# Walking through a minibinder's interface with a ParE-like toxin

The starting design is an 80-residue minibinder that lays its second and third helices, and the long loop between them, against a bacterial ParE-like toxin domain-containing protein.

Target: MKSLTRPSFWRAYATLDPRTREAARRAYRLFAENPAHPSLRFKPLGGYDHVWSVRINEQYRAVDERRGDTIVWVWVGSHNDLDNLFG

Starting binder: SMSEAQKKRLKQMAKRIKKLKKAGDKKALKKAKKKYKFFLDYAMNPEEVELTEEDLGPPNETPEQFLERQKKKLEKQKAQ

Computed backbone of the complex, before any changes:
């Protein structure tokens, strides 16, 4: 599974504090090894055909567009912000 | 290119921002601007750069250093 990023992801990632960025790096490592790992909760967002979410930790999520075996990371932030942007 | 649905949604968001400015609701305005900025940025910047774990950076990298490194990576991709 190949991962790409969009500038929207870069800008969101840049706003994260260092602890959250470390959590995101650990989540990405786990995702690269096994996207089906239960802690990741890799699942479609309701109301979207090709948009998926991934759990980083209790408060933070990442959002991607899935194109077959390619994952395009478009955003990262708090689960509350996720609901405001994509809800 | 941007879909008609995306254009319509961006237009609706811009109208909401104008209303919130007139109403003086600072908290709602801040949220609406953040949402608009995200969807506009997404629509206007379609470039895609390969991600590796290394690209998420060392622990001591500043936000500015991270963004500059992504821009440089994009430039290298375009040159190839």
């Amino acid at each position: 599974m190949k991962s790409l990023t969009r500038p929207s992801f870069w800008r969101a990632y840049a706003t994260l504090d260092p602890r959250t960025r470390e959590a995101a790096r650990r989540a990405y490592r786990l995702f690269a090894e096994n996207p089906a790992h239960p802690s990741l909760r890799f699942k479609p967002l309701g109301g979207y055909d090709h948009v998926w979410s991934v759990r980083i930790n209790e408060q933070y999520r990442a959002v991607d567009e899935r194109r077959g075996d390619t994952i395009v990371w478009v955003w990262v932030g708090s689960h509350n912000d996720l609901d405001n942007l994509f809800g | 290119s941007m879909s008609e649905a995306q254009k319509k949604r961006l237009k609706q968001m811009a109208k909401r921002i104008k209303k919130l400015k007139k109403a003086g609701d600072k908290k709602a305005l801040k949220k609406a601007k953040k949402k608009y900025k995200f969807f506009l940025d997404y629509a206007m910047n379609p470039e895609e750069v390969e991600l590796t774990e290394e690209d998420l950076g060392p622990p001591n990298e500043t936000p500015e250093q991270f963004l500059e490194r992504q821009k440089k990576k994009l430039e290298k991709q375009k040159a190839q």

All structures and outcomes here are computed predictions rather than measurements.

On binder helix 2, Phe38 rests against target Trp75, Leu85 and Phe86, while Asp41 pairs with target Arg11. The loop follows a target strand, bonding backbone to backbone through binder Val49 and Leu51, then sets Leu56 among target Phe9, Tyr13, Arg25 and Tyr28. Helix 3 covers target Trp10. Each mutant is built from, and compared with, the best design so far, called the incumbent.

## 1. Binder positions 35, 45 and 61

Predicted binding after putting threonine in place of Lys35, valine in place of Asn45 and methionine in place of Glu61 is reduced. Thr35 hydrogen-bonds to the backbone of target Leu85, but Val45 leaves target Pro7, and binder Asp41 loses its salt bridge to target Arg11. The new contacts apparently do not repay the losses, and the starting design stays.

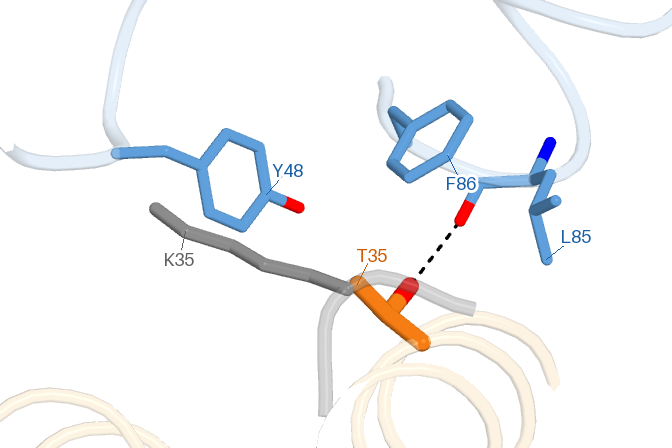
Threonine (orange) in place of Lys35 (gray, old binder overlaid on the new pose), with target Tyr48, Leu85 and Phe86 in blue. Each close-up shows one of several predicted models, with close polar atoms joined by dashes; the text goes by what most predictions agree on, which may be fewer bonds.

## 2. Binder positions 48, 51 and 74

Phenylalanine in place of Glu48, methionine in place of Leu51 and tyrosine in place of Leu74 make for a worse predicted binder. Met51 keeps the backbone pairing with target Ser3, but Phe48 cannot form salt bridges to target Arg6 and Arg67, and Tyr74 comes off target Trp10. Nonpolar packing may be a poor substitute for charge beside those arginines.

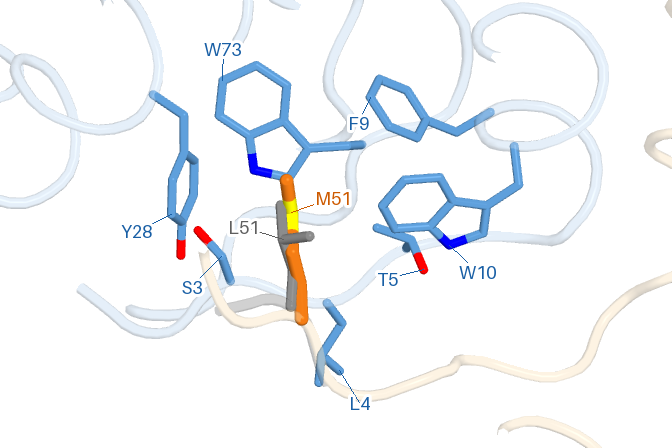
Methionine in place of Leu51, with target Ser3, Thr5, Trp10, Tyr28 and Trp73.

## 3. Binder positions 45, 56 and 70

This mutant has glutamine in place of Asn45, valine in place of Leu56 and phenylalanine in place of Gln70: predicted binding worsens sharply. Where leucine spans target Phe9, Tyr13, Arg25 and Tyr28, valine reaches only Arg25 and is probably too short for the pocket. Gln45 gains a hydrogen bond to target Arg11 and Phe70 adds target Pro7, seemingly too little to compensate.

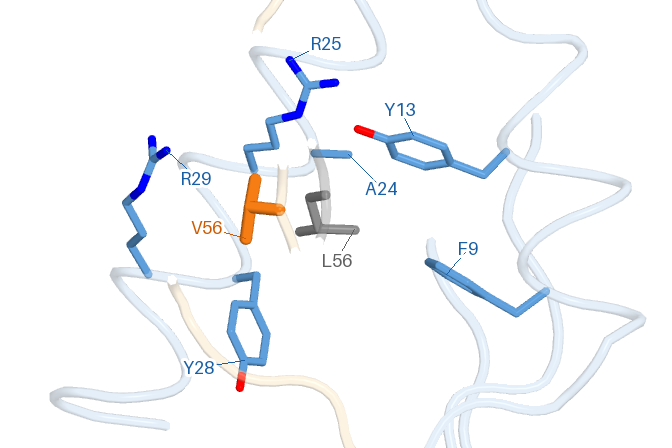
Valine in place of Leu56, with target Phe9, Tyr13, Arg25 and Tyr28.

## 4. Binder positions 39, 41 and 66

With isoleucine in place of Phe39, lysine in place of Asp41 and tyrosine in place of Phe66, expected binding is greatly reduced. The original residues meet target Phe86, Arg11 and the Trp10 helix, respectively. The mutant cannot be placed reliably, so its contacts are unknown, though repulsion between Lys41 and target Arg11 is plausible.

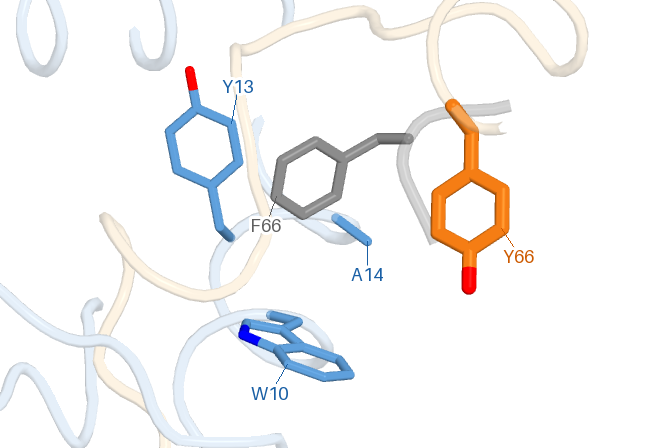
Tyrosine in place of Phe66, overlaid on the earlier pose, with target Trp10, Tyr13 and Ala14.

## 5. Binder positions 41, 52 and 66

Lysine in place of Asp41, glutamate in place of Thr52 and tyrosine in place of Phe66 make for a much worse modelled binder. Again no trustworthy complex emerges. Binder Thr52 only grazes target Tyr28, so suspicion falls on the mutations shared with mutant 4, whose effects cannot be separated.

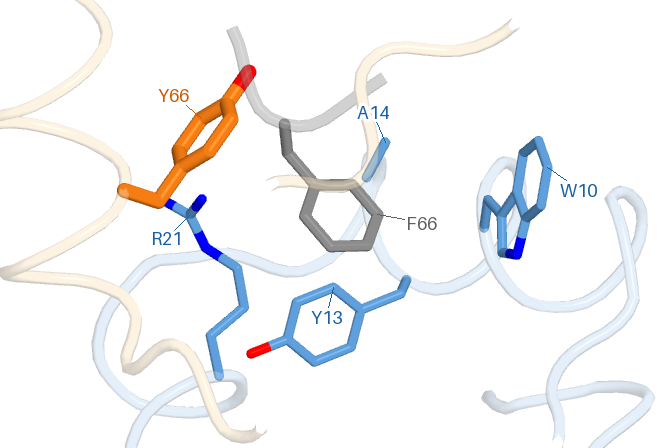
Tyrosine in place of Phe66, overlaid on the earlier pose, with target Trp10, Tyr13, Ala14 and Arg21.

## 6. Binder positions 52, 56 and 67

Here the mutations are glutamate in place of Thr52, phenylalanine in place of Leu56 and glutamate in place of Leu67: predicted binding improves. Phe56 keeps leucine's partners and adds target Trp10 and Ala24. Glu52 stays peripheral, and Glu67 gives up packing against target Trp10, Arg11 and Ala14. A better-filled aromatic pocket is the likeliest explanation, although no mutation is tested alone. All three pass into the new incumbent.

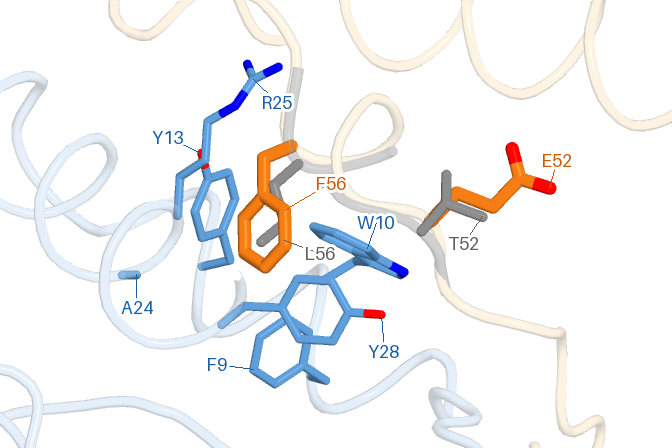
Phenylalanine in place of Leu56 and glutamate in place of Thr52, with target Phe9, Trp10, Tyr13, Ala24 and Tyr28.

## 7. Binder positions 60, 63 and 66

Computed binding after putting aspartate in place of Asn60, alanine in place of Pro63 and glutamine in place of Phe66 is improved. Position 66 shifts from target Trp10 to Tyr13, and binder Gln70 gains a hydrogen bond to that tryptophan, perhaps because the bulky ring is gone. Asp60 eases off target Pro18, and Ala63 merely brushes target Ala14 and Arg21. This mutant becomes the incumbent.

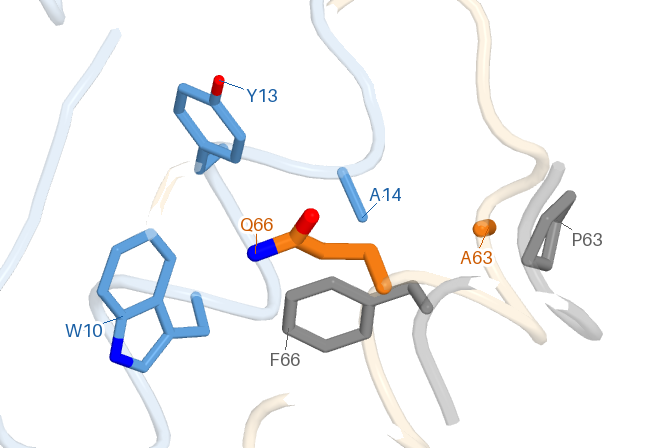
Glutamine in place of Phe66 and alanine in place of Pro63, with target Trp10, Tyr13 and Ala14.

## 8. Binder positions 46, 47 and 61

Isoleucine in place of Pro46, alanine in place of Glu47 and aspartate in place of Glu61 make for essentially unchanged predicted binding. Positions 46 and 47 skim the area around target Arg6 before and after. Position 61 bonds to target Arg21 through its backbone, which may explain why shortening its side chain matters little. The incumbent stays.

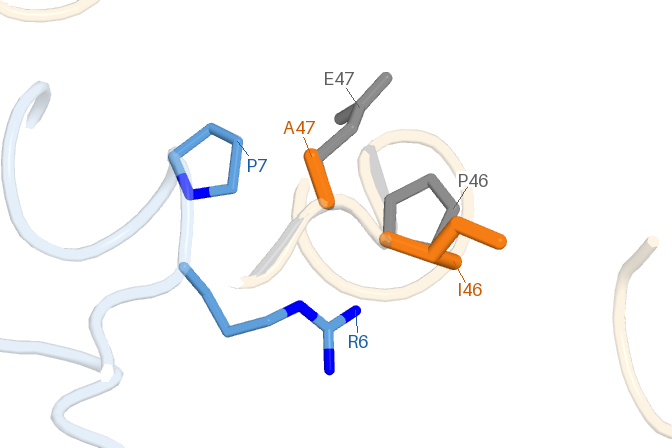
Alanine in place of Glu47 and isoleucine in place of Pro46, with target Arg6 and Pro7.

## 9. Binder positions 35, 63 and 70

This mutant carries threonine in place of Lys35, isoleucine in place of Ala63 and isoleucine in place of Gln70: modelled binding worsens. Thr35 still meets target Leu85, and Ile63 settles against target Ala14. Ile70 touches target Trp10 but cannot hydrogen-bond to it, and binder Lys31 loses its bond to target Asn84. These polar losses may outweigh the added packing.

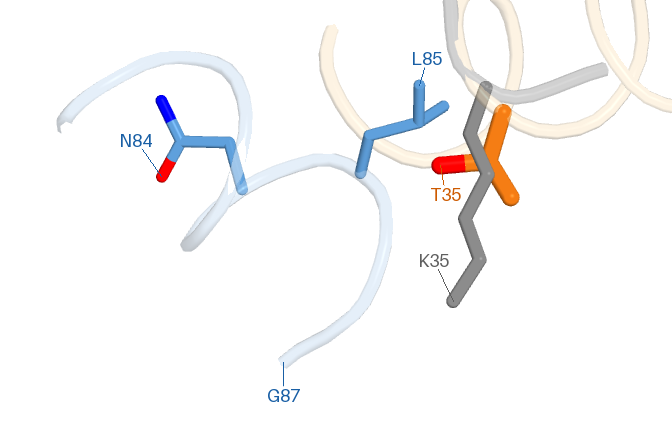
Threonine in place of Lys35, with target Asn84, Leu85 and Gly87.

## 10. Binder positions 52, 53 and 59

With threonine in place of Glu52, aspartate in place of Glu53 and glutamate in place of Pro59, predicted binding is reduced. The shorter Asp53 keeps the salt bridges to target Arg25 and Arg29 but stops packing against Arg25 and Tyr28. Glu59 brings negative charge close to target Glu22, where proline had rested. Either change could be costly.

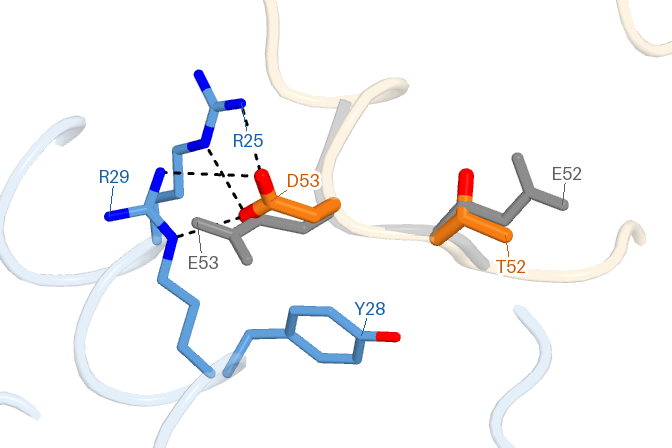
Aspartate in place of Glu53 and threonine in place of Glu52, with target Arg25, Tyr28 and Arg29.

## 11. Binder positions 35, 53 and 56

Leucine in place of Lys35, aspartate in place of Glu53 and tyrosine in place of Phe56 make for a worse predicted binder. Leu35 retains target Leu85, while Asp53 sheds the same packing as before. Tyr56 loses target Phe9 and Ala24, suggesting that its hydroxyl fits poorly in this nonpolar part of the pocket.

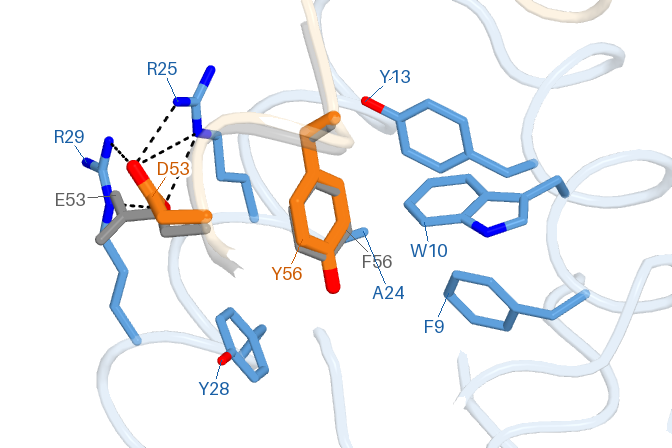
Tyrosine in place of Phe56 and aspartate in place of Glu53, with target Phe9, Ala24, Arg25, Tyr28 and Arg29.

## 12. Binder positions 41, 49 and 56

Now consider glutamine in place of Asp41, lysine in place of Val49 and glutamate in place of Phe56: expected binding worsens greatly. The complex is too uncertain to read. Judging from the incumbent, Glu56 would bury a charge among aromatic rings, Gln41 would forfeit the salt bridge to target Arg11, and Lys49 might disturb the pairing with target Thr5.

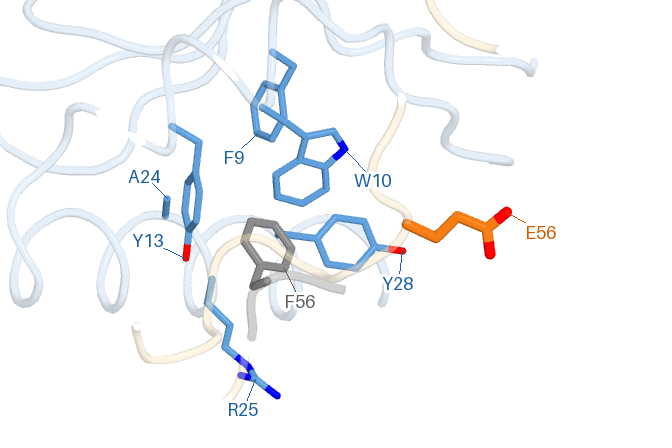
Glutamate in place of Phe56, overlaid on the earlier pose, with target Phe9, Trp10, Tyr13 and Tyr28.

## 13. Binder positions 48, 52 and 53

Modelled binding after putting isoleucine in place of Glu48, valine in place of Glu52 and glutamine in place of Glu53 is much reduced. Ile48 loses the salt bridges to target Arg6 and Arg67, Gln53 loses those to target Arg25 and Arg29, and Val52 makes no lasting contact. Neutralizing these residues probably spoils the loop's match to a positively charged surface.

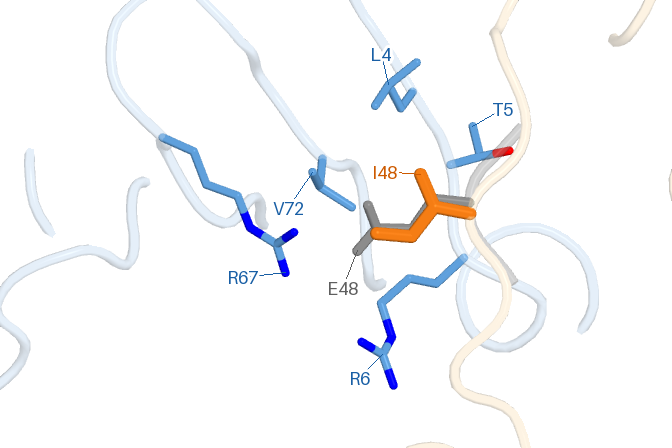
Isoleucine in place of Glu48, with target Leu4, Arg6, Arg67 and Val72.

## 14. Binder positions 48, 51 and 66

Tyrosine in place of Glu48, histidine in place of Leu51 and phenylalanine in place of Gln66 make for a far worse predicted binder. Tyr48 trades its salt bridges for a hydrogen bond to target Arg67. His51 bonds to target Ser3 through its side chain, but the backbone pairing is gone. Phe66 regains its starting contacts, while binder Gln70 loses its hydrogen bond to target Trp10, as crowding by the ring might explain. Each loss could contribute.

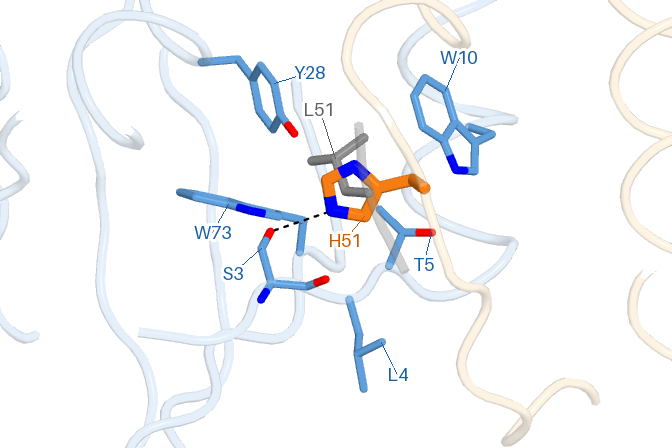
Histidine in place of Leu51, with target Ser3, Thr5, Trp10, Tyr28 and Trp73.

## 15. Binder positions 45, 47 and 53

This mutant puts aspartate in place of each of Asn45, Glu47 and Glu53: computed binding worsens. Asp45 gains a salt bridge to target Arg11, and Asp47 remains marginal. However, Asp53 again leaves target Tyr28, and binder Lys34 loses its salt bridge to target Asp81. The recurring result hints that length matters alongside charge at position 53.

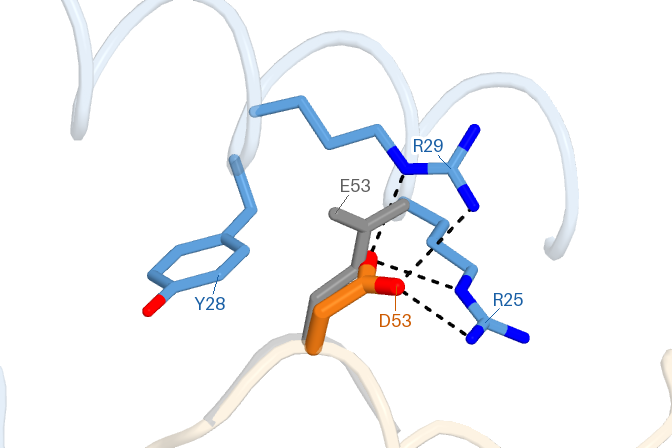
Aspartate in place of Glu53, with target Arg25, Tyr28 and Arg29.

## 16. Binder positions 31, 41 and 49

With tyrosine in place of Lys31, tryptophan in place of Asp41 and glutamine in place of Val49, predicted binding is greatly reduced. Trp41 lies against target Pro7, Ser8 and Arg11 but offers no countercharge. Tyr31 loses the hydrogen bond to target Asn84, and Gln49 keeps the backbone pairing with target Thr5 but not the bond to its side chain. Bulk seems unable to replace these polar contacts.

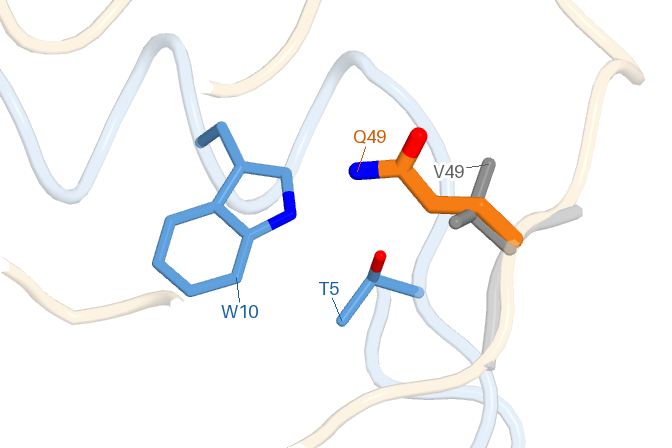
Glutamine in place of Val49, with target Thr5 and Trp10.

## What this target wants

The best design is mutant 7, predicted to bind far better than the start. It carries Glu52, Phe56 and Glu67 from mutant 6, plus Asp60, Ala63 and Gln66.

Final binder: SMSEAQKKRLKQMAKRIKKLKKAGDKKALKKAKKKYKFFLDYAMNPEEVELEEEDFGPPDETAEQQEERQKKKLEKQKAQ

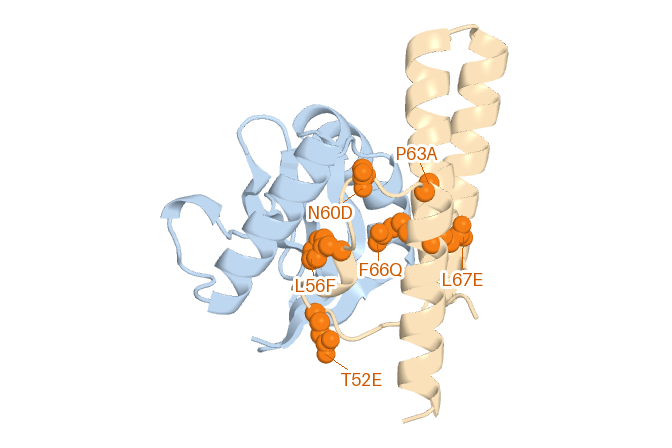
The final complex, with the target pale blue, the binder pale orange and side chains that differ from the start as orange spheres.

Because the mutations come in groups, preferences at single positions are inferences. The predictions favor a large nonpolar ring at binder position 56, with phenylalanine filling the pocket lined by target Phe9, Trp10, Tyr13, Ala24 and Tyr28. They also favor binder acids facing target arginines: Asp41 against Arg11, Glu48 against Arg6 and Arg67, and Glu53 against Arg25 and Arg29.

Along the target strand, the favored design keeps aliphatic binder Val49 and Leu51 with their backbone pairing intact. Near target Trp10, it uses glutamines at binder positions 66 and 70. Binder Phe38 and Tyr42 pack broadly from helix 2, though neither is varied.

The predictions argue against small, hydroxyl-bearing or acidic side chains at 56, against aromatic rings at 66, against shortening Glu53, and against giving up the negative charge at 41, 48 or 53, even for extra packing.